Client: The site on ribonuclease H poses a mixed chemical problem: a greasy helix face, edged by lysines, lies beside an acidic loop. An antibody Fv has to cover the nonpolar surface while accommodating both kinds of charge.

The target sequence is: MTDIIIYTDGACSGNPGVGGWGVVVIKKTDIEKFNGYEKDTTNNRMELMAAIEGIAKQKIGEKITLYTDSKYVKDGITTWVINWRKNNWLTSAKKPVKNKDLWQRLDLLCGKYEVKWKWVRAHQEDLSDETMYNNMADKLARDGIEKWRD

The starting Fv is: VH: QVQLVQSGAEVKKPGASVKVSCKASGYTYNLALLNWVRQAPGQGLEWMGWILQSFGMTNYAQKVQGRVTMTADTSTSTAYMDLRSLRSDDTAVYYCARLSGFLLRKPTLALEVWGQGTTVTVSS VL: DIVMTQTPLSLSVTPGQPASISCKSSQSLSPSKGKNLLYWYLQKPGQPPQLLIYEASNRDSGVPDRFSGSGSGTDFTLKISRVEAEDVGIYYCMQIYGITFTFGQGTKVEIK

Computed backbone of the complex, before any changes:
């Protein structure tokens, strides 16, 4: 069974500010795309939203390889979440983990789907598949911001 | 069996604009970069830009940046190249050309299919 | 932009004799293992360009085996083992390695 390939990106006009998220889903010879926006948000929240929305639209049981240019998302879901679960989603300073609401949603999804996480460098200028798919997700995220403004 | 059919010849005055169309048949529109290439009389081929039609992503050659807009209408499988502020040295044959094999792990990446060309003449 | 330099710019050939065209790029067209993103086109009089060689060395469907491409990195060659009358036209190399594509200046091939 061939993995479903997903590229995600988030963007924000300011931090906080109006944000957008973009998702590109690659299934053999077909590409699906979708995006959204959210006012009064942050870039990290939009990066998380992109990953959540990308995974949630897939059928349970499908194998997913998800690319993100956000080290925050990748490091969080592959490493930090392990300790956050143990510490009841609190930091060492006994405060709730930042963006806990979205992290818990993403963690729940990763329990239902088989997701392989890959990091990709943002905003490169070459024709490699990884660069172009990441740039497409970035465009969708920025398009989300433009929908809010008008 | 992919075909690209372009609009007819145009004669324009300096300062005007021209919009050339390129209609595609026989392929999945979403997955190709459509390129525009021009050739002035007696000159070589000059790449002008590409559009990834379903995403509205474009990239233009520096020489025409600011004067060109490439668009697409996915419902009609037609791409457009709009060149503004025409000058006499914009007189050329304009070709559209499809980059096949892009993005979906196709084994071959090539500008294989070309339109027939559209002659644009800019004269006072 | 990646500059593509062809030599010679003009070539006059006796029918049946070989011809060779060089194309040099200002930077490597294959930075990792894999494909050289270098292409050869023939433009016959009054026609759009037609693809001859893709990815440096592969003939397009229907291209006679007298055409061959070779080279890697920055140095590429198109050879015609025996030039025929129908081979007259302008030959272009082209790169698609970058996000901006560029052609060589063209090599006009004529029959002597």
């Amino acid at each position: 069974m061939t993995d479903i390939i997903i590229y995600t990106d988030g963007a924000c006009s300011g931090n906080p500010g109006v944000g957008g998220w973009g998702v590109v889903v690659i299934k053999k010879t077909d590409i699906e795309k979708f995006n959204g926006y959210e006012k009064d948000t942050t870039n990290n929240r939009m990066e998380l939203m992109a990953a959540i929305e990308g995974i949630a639209k897939q059928k349970i049981g499908e194998k997913i390889t998800l690319y993100t240019d956000s080290k925050y998302v990748k490091d969080g879901i592959t490493t930090w979440v392990i300790n956050w679960r143990k510490n009841n989603w609190l930091t060492s300073a006994k405060k709730p983990v930042k963006n806990k609401d979205l992290w818990q949603r993403l963690d729940l999804l990763c329990g239902k789907y088989e997701v392989k996480w890959k990091w990709v460098r943002a905003h490169q200028e070459d024709l490699s598949d990884e660069t172009m798919y990441n740039n497409m997700a970035d465009k969708l995220a920025r398009d989300g911001i433009e929908k809010w403004r008008d | 069996q992919v075909q690209l059919v372009q609009s007819g010849a145009e004669v324009k005055k300096p300062g005007a604009s021209v919009k050339v169309s390129c209609k595609a048949s026989g392929y999945t529109y979403n997955l190709a970069l459509l390129n525009w290439v021009r050739q002035a009389p007696g000159q070589g081929l000059e790449w002008m830009g590409w559009i990834l039609q379903s995403f509205g992503m474009t990239n233009y050659a520096q020489k025409v940046q600011g004067r060109v807009t490439m668009t697409a209408d996915t419902s009609t499988s037609t791409a457009y190249m709009d060149l503004r502020s025409l000058r006499s040295d914009d007189t050329a044959v304009y070709y559209c050309a499809r980059l096949s094999g892009f993005l979906l792990r196709k084994p071959t990446l090539a500008l294989e299919v070309w339109g027939q060309g559209t002659t644009v003449t800019v004269s006072s | 932009d990646i500059v593509m330099t062809q030599t010679p710019l003009s070539l006059s050939v006796t029918p049946g004799q070989p011809a060779s065209i060089s194309c040099k790029s200002s930077q490597s067209l294959s930075p990792s293992k894999g494909k050289n993103l270098l292409y050869w086109y023939l433009q016959k009089p009054g026609q759009p360009p037609q693809l001859l060689i893709y990815e440096a060395s592969n003939r397009d469907s229907g291209v006679p085996d007298r055409f061959s491409g070779s080279g890697s990195g920055t140095d590429f060659t198109l050879k015609i083992s025996r030039v025929e009358a129908e081979d007259v036209g302008i030959y272009y190399c082209m790169q698609i390695y970058g996000i901006t594509f560029t052609f060589g200046q063209g090599t006009k091939v004529e029959i002597k």

Consultant: All structures and outcomes here come from modelling, and none has been checked by experiment. Numbering runs sequentially along each chain. Binder residues carry HC or LC, for heavy or light chain, and unlabelled ones are the target's.

At the start, HC Trp50, Leu52, Phe55 and Met57 cover the helix around Met132 and Met136, helped by HC Phe102 and Leu103. HC Leu31 meets Ile31 on a strand, while LC CDR3 faces the loop of Glu125, Asp126 and Leu127. Each round is compared with the template, the best design so far.

Client: What comes of lysine in place of LC Gly98, which only grazes Leu127?

Consultant: It is a predicted gain and enters the template. The lysine brushes Glu125, Asp126 and Leu127, and LC Ile99 gains a backbone hydrogen bond with Glu125, although HC Ser54 and Phe55 lose theirs to Lys33 and Lys139. Positive charge plausibly suits the acidic loop.

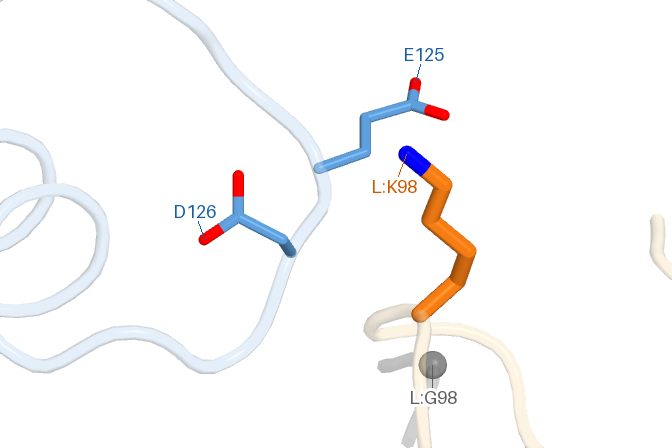
Lysine in place of LC Gly98 near Glu125 and Asp126, with the old side chain gray, the new one orange and target residues blue. Here and below, any dashes link polar atoms that lie close in one sampled model; the text goes by what most predictions agree on, which may be fewer bonds.

Client: And leucine in place of LC Ser30, which has no stable target contact?

Consultant: That is predicted to be neutral, so the template stands. HC Ser54 regains its bond to Lys33, but the leucine itself finds nothing to engage.

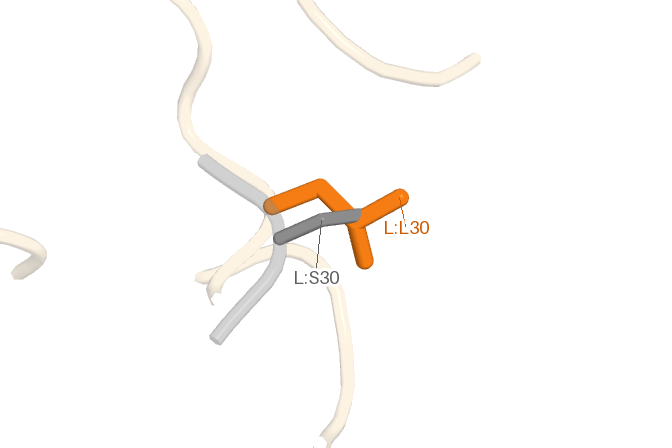
Leucine in place of LC Ser30, with no target residue close enough to draw.

Client: LC Ile99 rests against Glu125 and Leu127 and shares that backbone bond with Glu125. What about threonine in its place?

Consultant: Computed binding holds level, and isoleucine stays. Threonine keeps those contacts and adds a hydrogen bond to the Glu125 backbone, which may only repay the cost of taking its hydroxyl out of water.

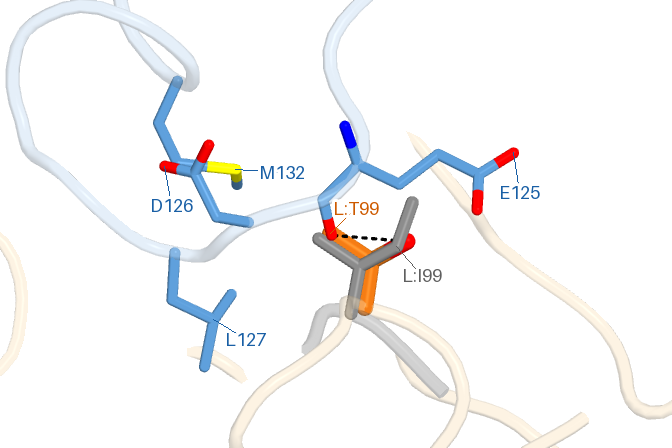
Threonine in place of LC Ile99, with Glu125, Asp126, Leu127 and Met132.

Client: This round combines glycine in place of HC Ser54, proline in place of HC Leu104 and lysine in place of LC Ile99. The serine skims Lys33, the leucine skims Thr29 and Ile31, and the isoleucine holds the loop as before.

Consultant: The combination is predicted to bind more tightly, and all three edits carry forward. HC Gly54 makes a backbone hydrogen bond to Lys33, while HC Pro104 has no lasting contact. LC Lys99 gives up Leu127 but keeps the backbone bond, and both it and LC Lys98 lie against Glu125. Charge matching or altered loop shape could help, but no single edit can take the credit.

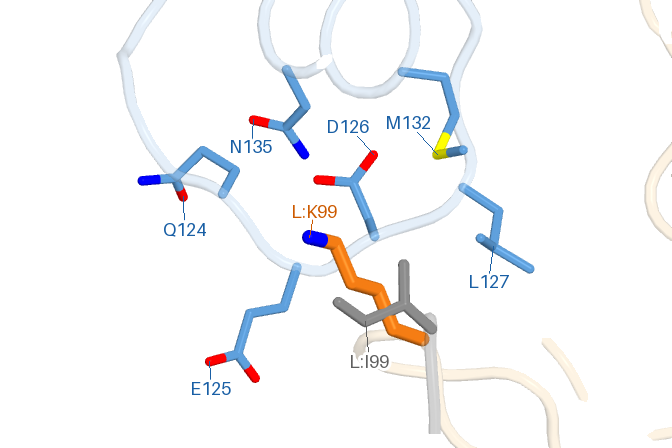
Lysine in place of LC Ile99, with Gln124, Glu125, Asp126, Leu127, Met132 and Asn135.

Client: How about lysine in place of HC Leu103, which in this template just reaches Tyr133?

Consultant: The predicted loss is large, so leucine remains. The lysine makes no steady contact, and LC Lys99 loses its backbone bond with Glu125. A charge may sit badly by this nonpolar patch and unsettle the wider fit.

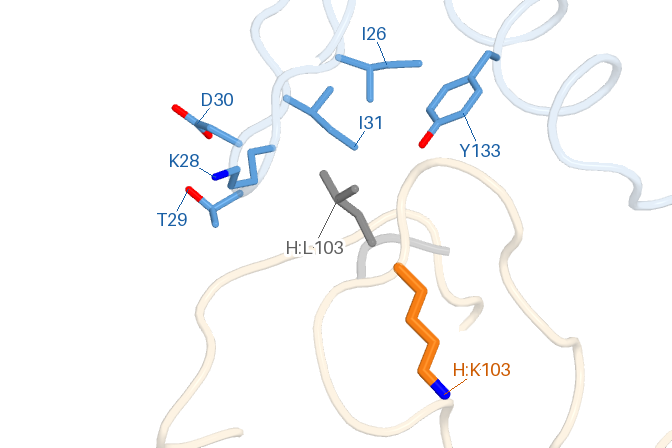
Lysine in place of HC Leu103, with Ile26, Lys28, Thr29, Asp30, Ile31 and Tyr133.

Client: HC Leu31 nestles against Ile31 and Met136. What does isoleucine in its place do?

Consultant: Computed binding goes down, and the edit is dropped. Isoleucine keeps Ile31 but misses Met136, and HC Phe55 comes away from Lys139. Shape seems to matter, since isoleucine is similarly greasy but branches closer to the backbone.

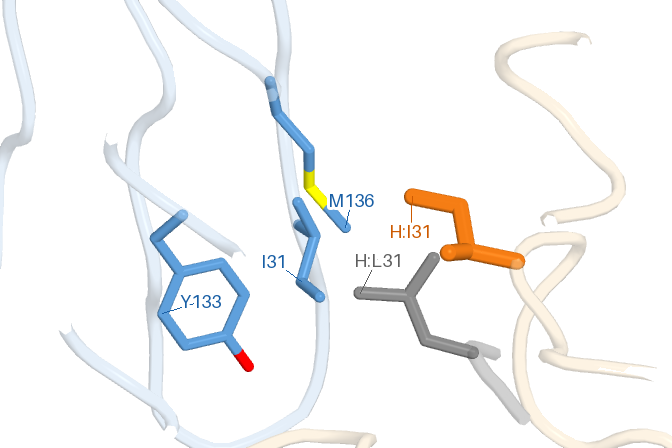
Isoleucine in place of HC Leu31, with the target's Ile31, Tyr133 and Met136.

Client: And proline in place of HC Leu109, a CDR3 residue with no regular target contact?

Consultant: It is predicted to be deleterious and is not kept. Proline makes no contact either, so the interface offers no explanation. Its ring might constrain the loop unfavorably.

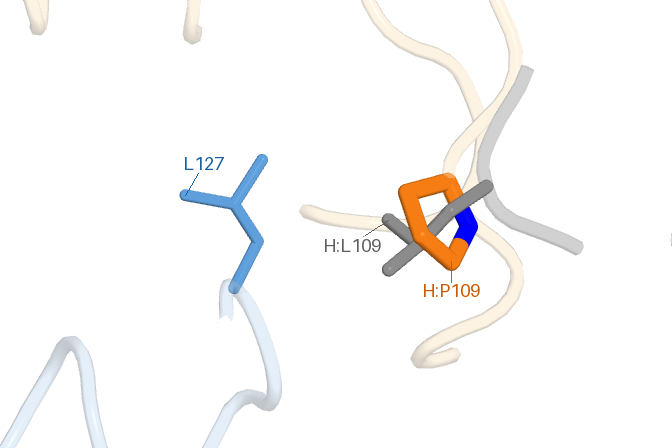
Proline in place of HC Leu109, with Leu127.

Client: What about histidine in place of HC Leu31, the residue spanning Ile31 and Met136?

Consultant: This variant is a poorer predicted binder, so leucine stays. Histidine touches Ile31 alone, and HC Phe55 again loses Lys139, though HC Phe102 picks up Met136. Both replacements suggest that leucine's value lies in bridging strand and helix.

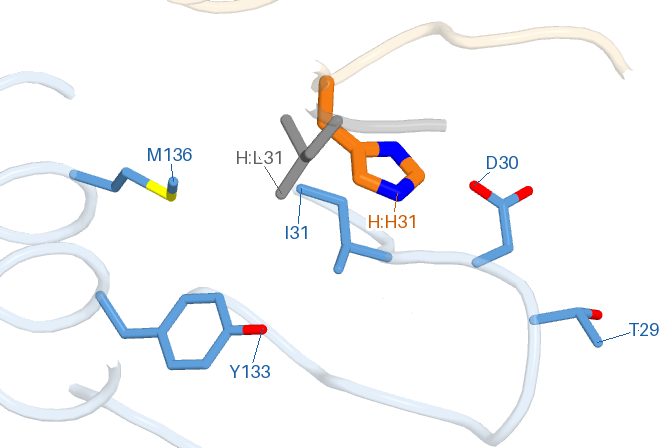
Histidine in place of HC Leu31, with the target's Thr29, Asp30, Ile31, Tyr133 and Met136.

Client: HC Trp50 lies against Met132. How does tyrosine in its place fare?

Consultant: It is predicted to bind more weakly, and the template keeps tryptophan. Tyrosine loses Met132 and merely grazes Leu127. The broader indole ring probably gives the methionine a surface that tyrosine cannot supply.

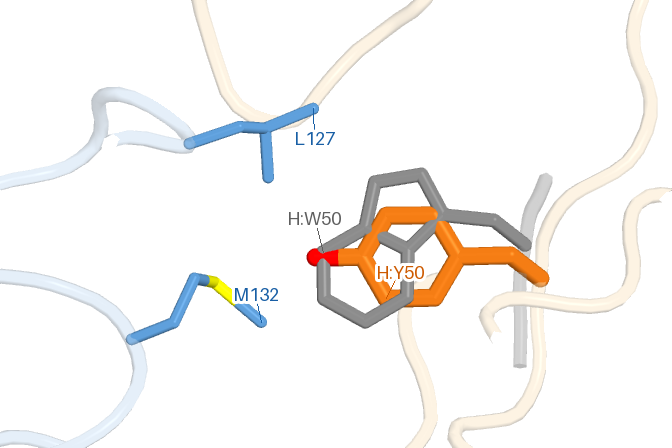
Tyrosine in place of HC Trp50, with Leu127 and Met132.

Client: And tyrosine in place of HC Leu103, with its light touch on Tyr133?

Consultant: That is a predicted loss and is set aside. The tyrosine hydrogen-bonds to the backbone of Thr29 and Asp30 and meets Ile31, while HC Asn30 bonds to Asp30. However, the Tyr133 contact goes, and LC Lys98 leaves Glu125. As with lysine, a longer side chain with a polar tip seems to disturb the fit, here despite extra hydrogen bonds.

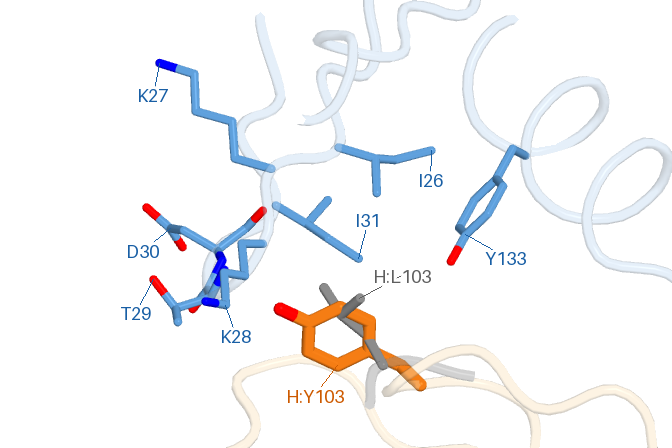
Tyrosine in place of HC Leu103, with Ile26, Lys27, Lys28, Thr29, Asp30, Ile31 and Tyr133.

Client: What happens with aspartate in place of LC Pro31, which has no steady hold on the target?

Consultant: The edit is predicted to be beneficial and joins the template. The aspartate makes no stable contact itself, but LC Lys99 now forms a salt bridge with Glu125. The effect is presumably indirect, perhaps through LC CDR1 settling differently beside CDR3.

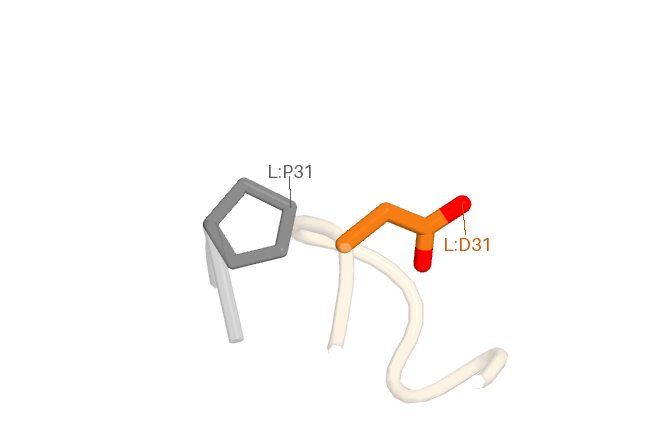
Aspartate in place of LC Pro31, with no target residue close enough to draw.

Client: Take leucine in place of HC Trp50, tyrosine in place of HC Gly54 and glycine in place of LC Phe101 together. The originals respectively cover Met132, bond through the backbone to Lys33 and cover Leu127.

Consultant: Computed binding goes down sharply, and none is adopted. No reliable bound arrangement emerges, so new contacts cannot be described. Removing two aromatic supports is a plausible cause, but the added tyrosine could also contribute.

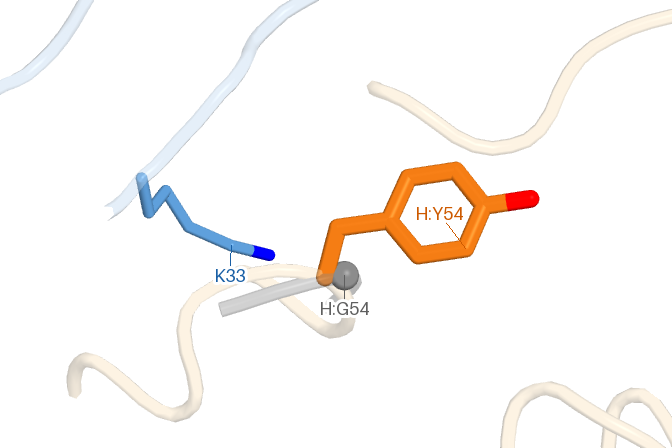
Tyrosine in place of HC Gly54 near Lys33, with the variant laid onto the earlier design's pose.

Client: What about methionine in place of HC Leu34, which lacks any consistent target contact?

Consultant: Predicted binding is essentially unchanged, as is the template. Methionine also stays off the target, and one nonpolar side chain probably serves as well as the other.

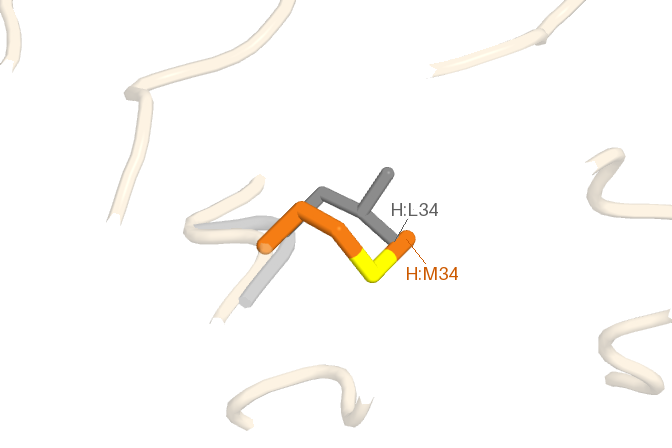
Methionine in place of HC Leu34, with no target residue close enough to draw.

Client: And aspartate in place of HC Asn30, which has no firm partner on the target in this template?

Consultant: The prediction is neutral, so asparagine stays. Aspartate finds no partner either, and its charge apparently matters little here.

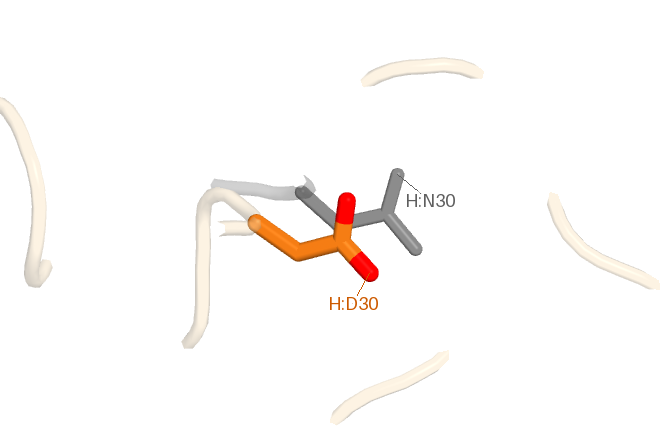
Aspartate in place of HC Asn30, with no target residue close enough to draw.

Client: HC Gly54 has its backbone bond to Lys33. What if we restore serine in its place?

Consultant: Computed binding barely moves, and glycine is retained. Serine makes the same bond, which suggests that either small residue will do.

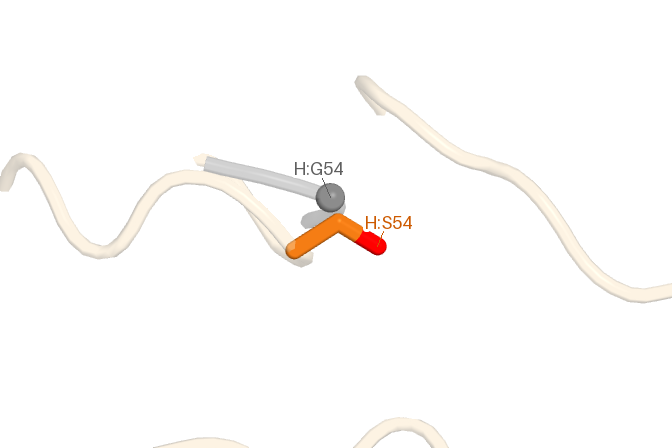
Serine in place of HC Gly54, with no target residue close enough to draw.

Client: Consider tryptophan in place of HC Met57, arginine in place of HC Leu103 and methionine in place of LC Ile96. HC Met57 lies across Asn135, Met136 and Lys139, HC Leu103 now sits against Asp129, Met132 and Tyr133, and LC Ile96 brushes Leu127.

Consultant: The result is a far poorer predicted binder, and the template stands. The complex cannot be placed with confidence. Arginine echoes the earlier trouble with lysine at HC position 103, and tryptophan might crowd the helix, but the three effects cannot be separated.

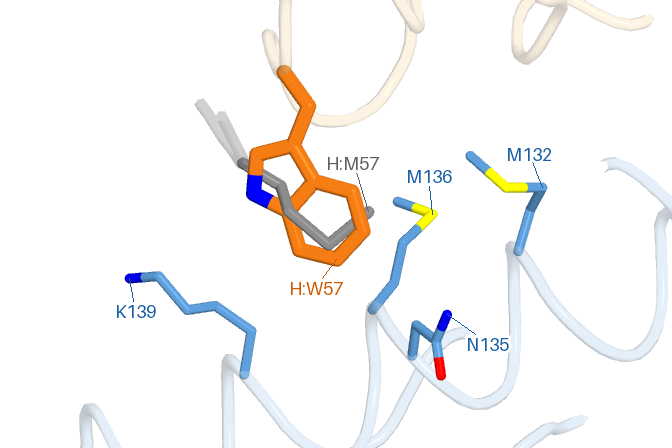
Tryptophan in place of HC Met57, with Met132, Asn135, Met136 and Lys139.

Client: LC Lys99 engages Glu125 through packing, a backbone bond and the salt bridge. What about isoleucine back in its place?

Consultant: The swap is predicted to be neutral, so lysine remains. Isoleucine keeps the backbone bond and lies against Glu125, Asp126 and Leu127, while LC Ile96 closes on Leu127. Packing apparently compensates for the salt bridge. Neither this reversal nor the one at HC position 54 matters much alone, which hints at a role for HC Pro104 in the earlier joint gain, though it is never examined separately.

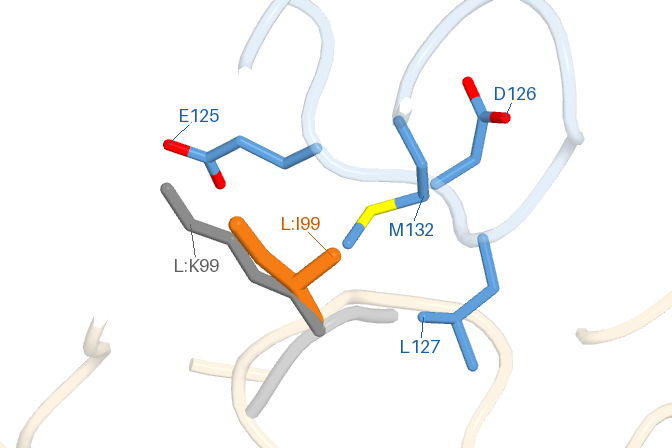
Isoleucine in place of LC Lys99, with Glu125, Asp126, Leu127 and Met132.

Client: Which design comes out best overall?

Consultant: The template carrying HC Gly54 and Pro104 with LC Asp31, Lys98 and Lys99. It is a far better predicted binder than the start, with a confidently modelled interface.

Its sequence is: VH: QVQLVQSGAEVKKPGASVKVSCKASGYTYNLALLNWVRQAPGQGLEWMGWILQGFGMTNYAQKVQGRVTMTADTSTSTAYMDLRSLRSDDTAVYYCARLSGFLPRKPTLALEVWGQGTTVTVSS VL: DIVMTQTPLSLSVTPGQPASISCKSSQSLSDSKGKNLLYWYLQKPGQPPQLLIYEASNRDSGVPDRFSGSGSGTDFTLKISRVEAEDVGIYYCMQIYKKTFTFGQGTKVEIK

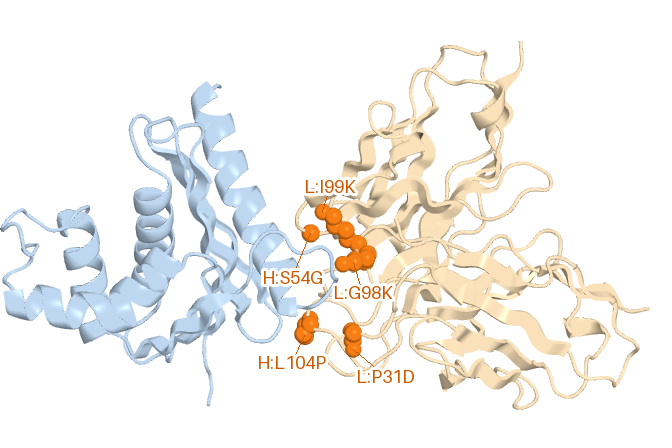
The whole final complex, with the target pale blue, the binder pale orange and side chains that differ from the start as orange spheres.

Client: So what does this target want from a binder?

Consultant: The predictions favor a well-fitted nonpolar cover for the helix: tryptophan at HC 50 against Met132, leucine at HC 31 bridging Ile31 and Met136, and leucine at HC 103 beside Tyr133. HC Leu52, Phe55, Met57 and Phe102 complete that cover, and LC Phe101 meets Leu127, though none of these is varied alone.

At the acidic loop they favor lysine at LC 98, with indirect help from aspartate at LC 31. LC 99 keeps its backbone bond to Glu125 with lysine, isoleucine or threonine, and HC 54 bonds to Lys33 with glycine or serine. They argue against charged or bulky polar residues at HC 103, a smaller ring at HC 50, isoleucine or histidine at HC 31, and proline at HC 109.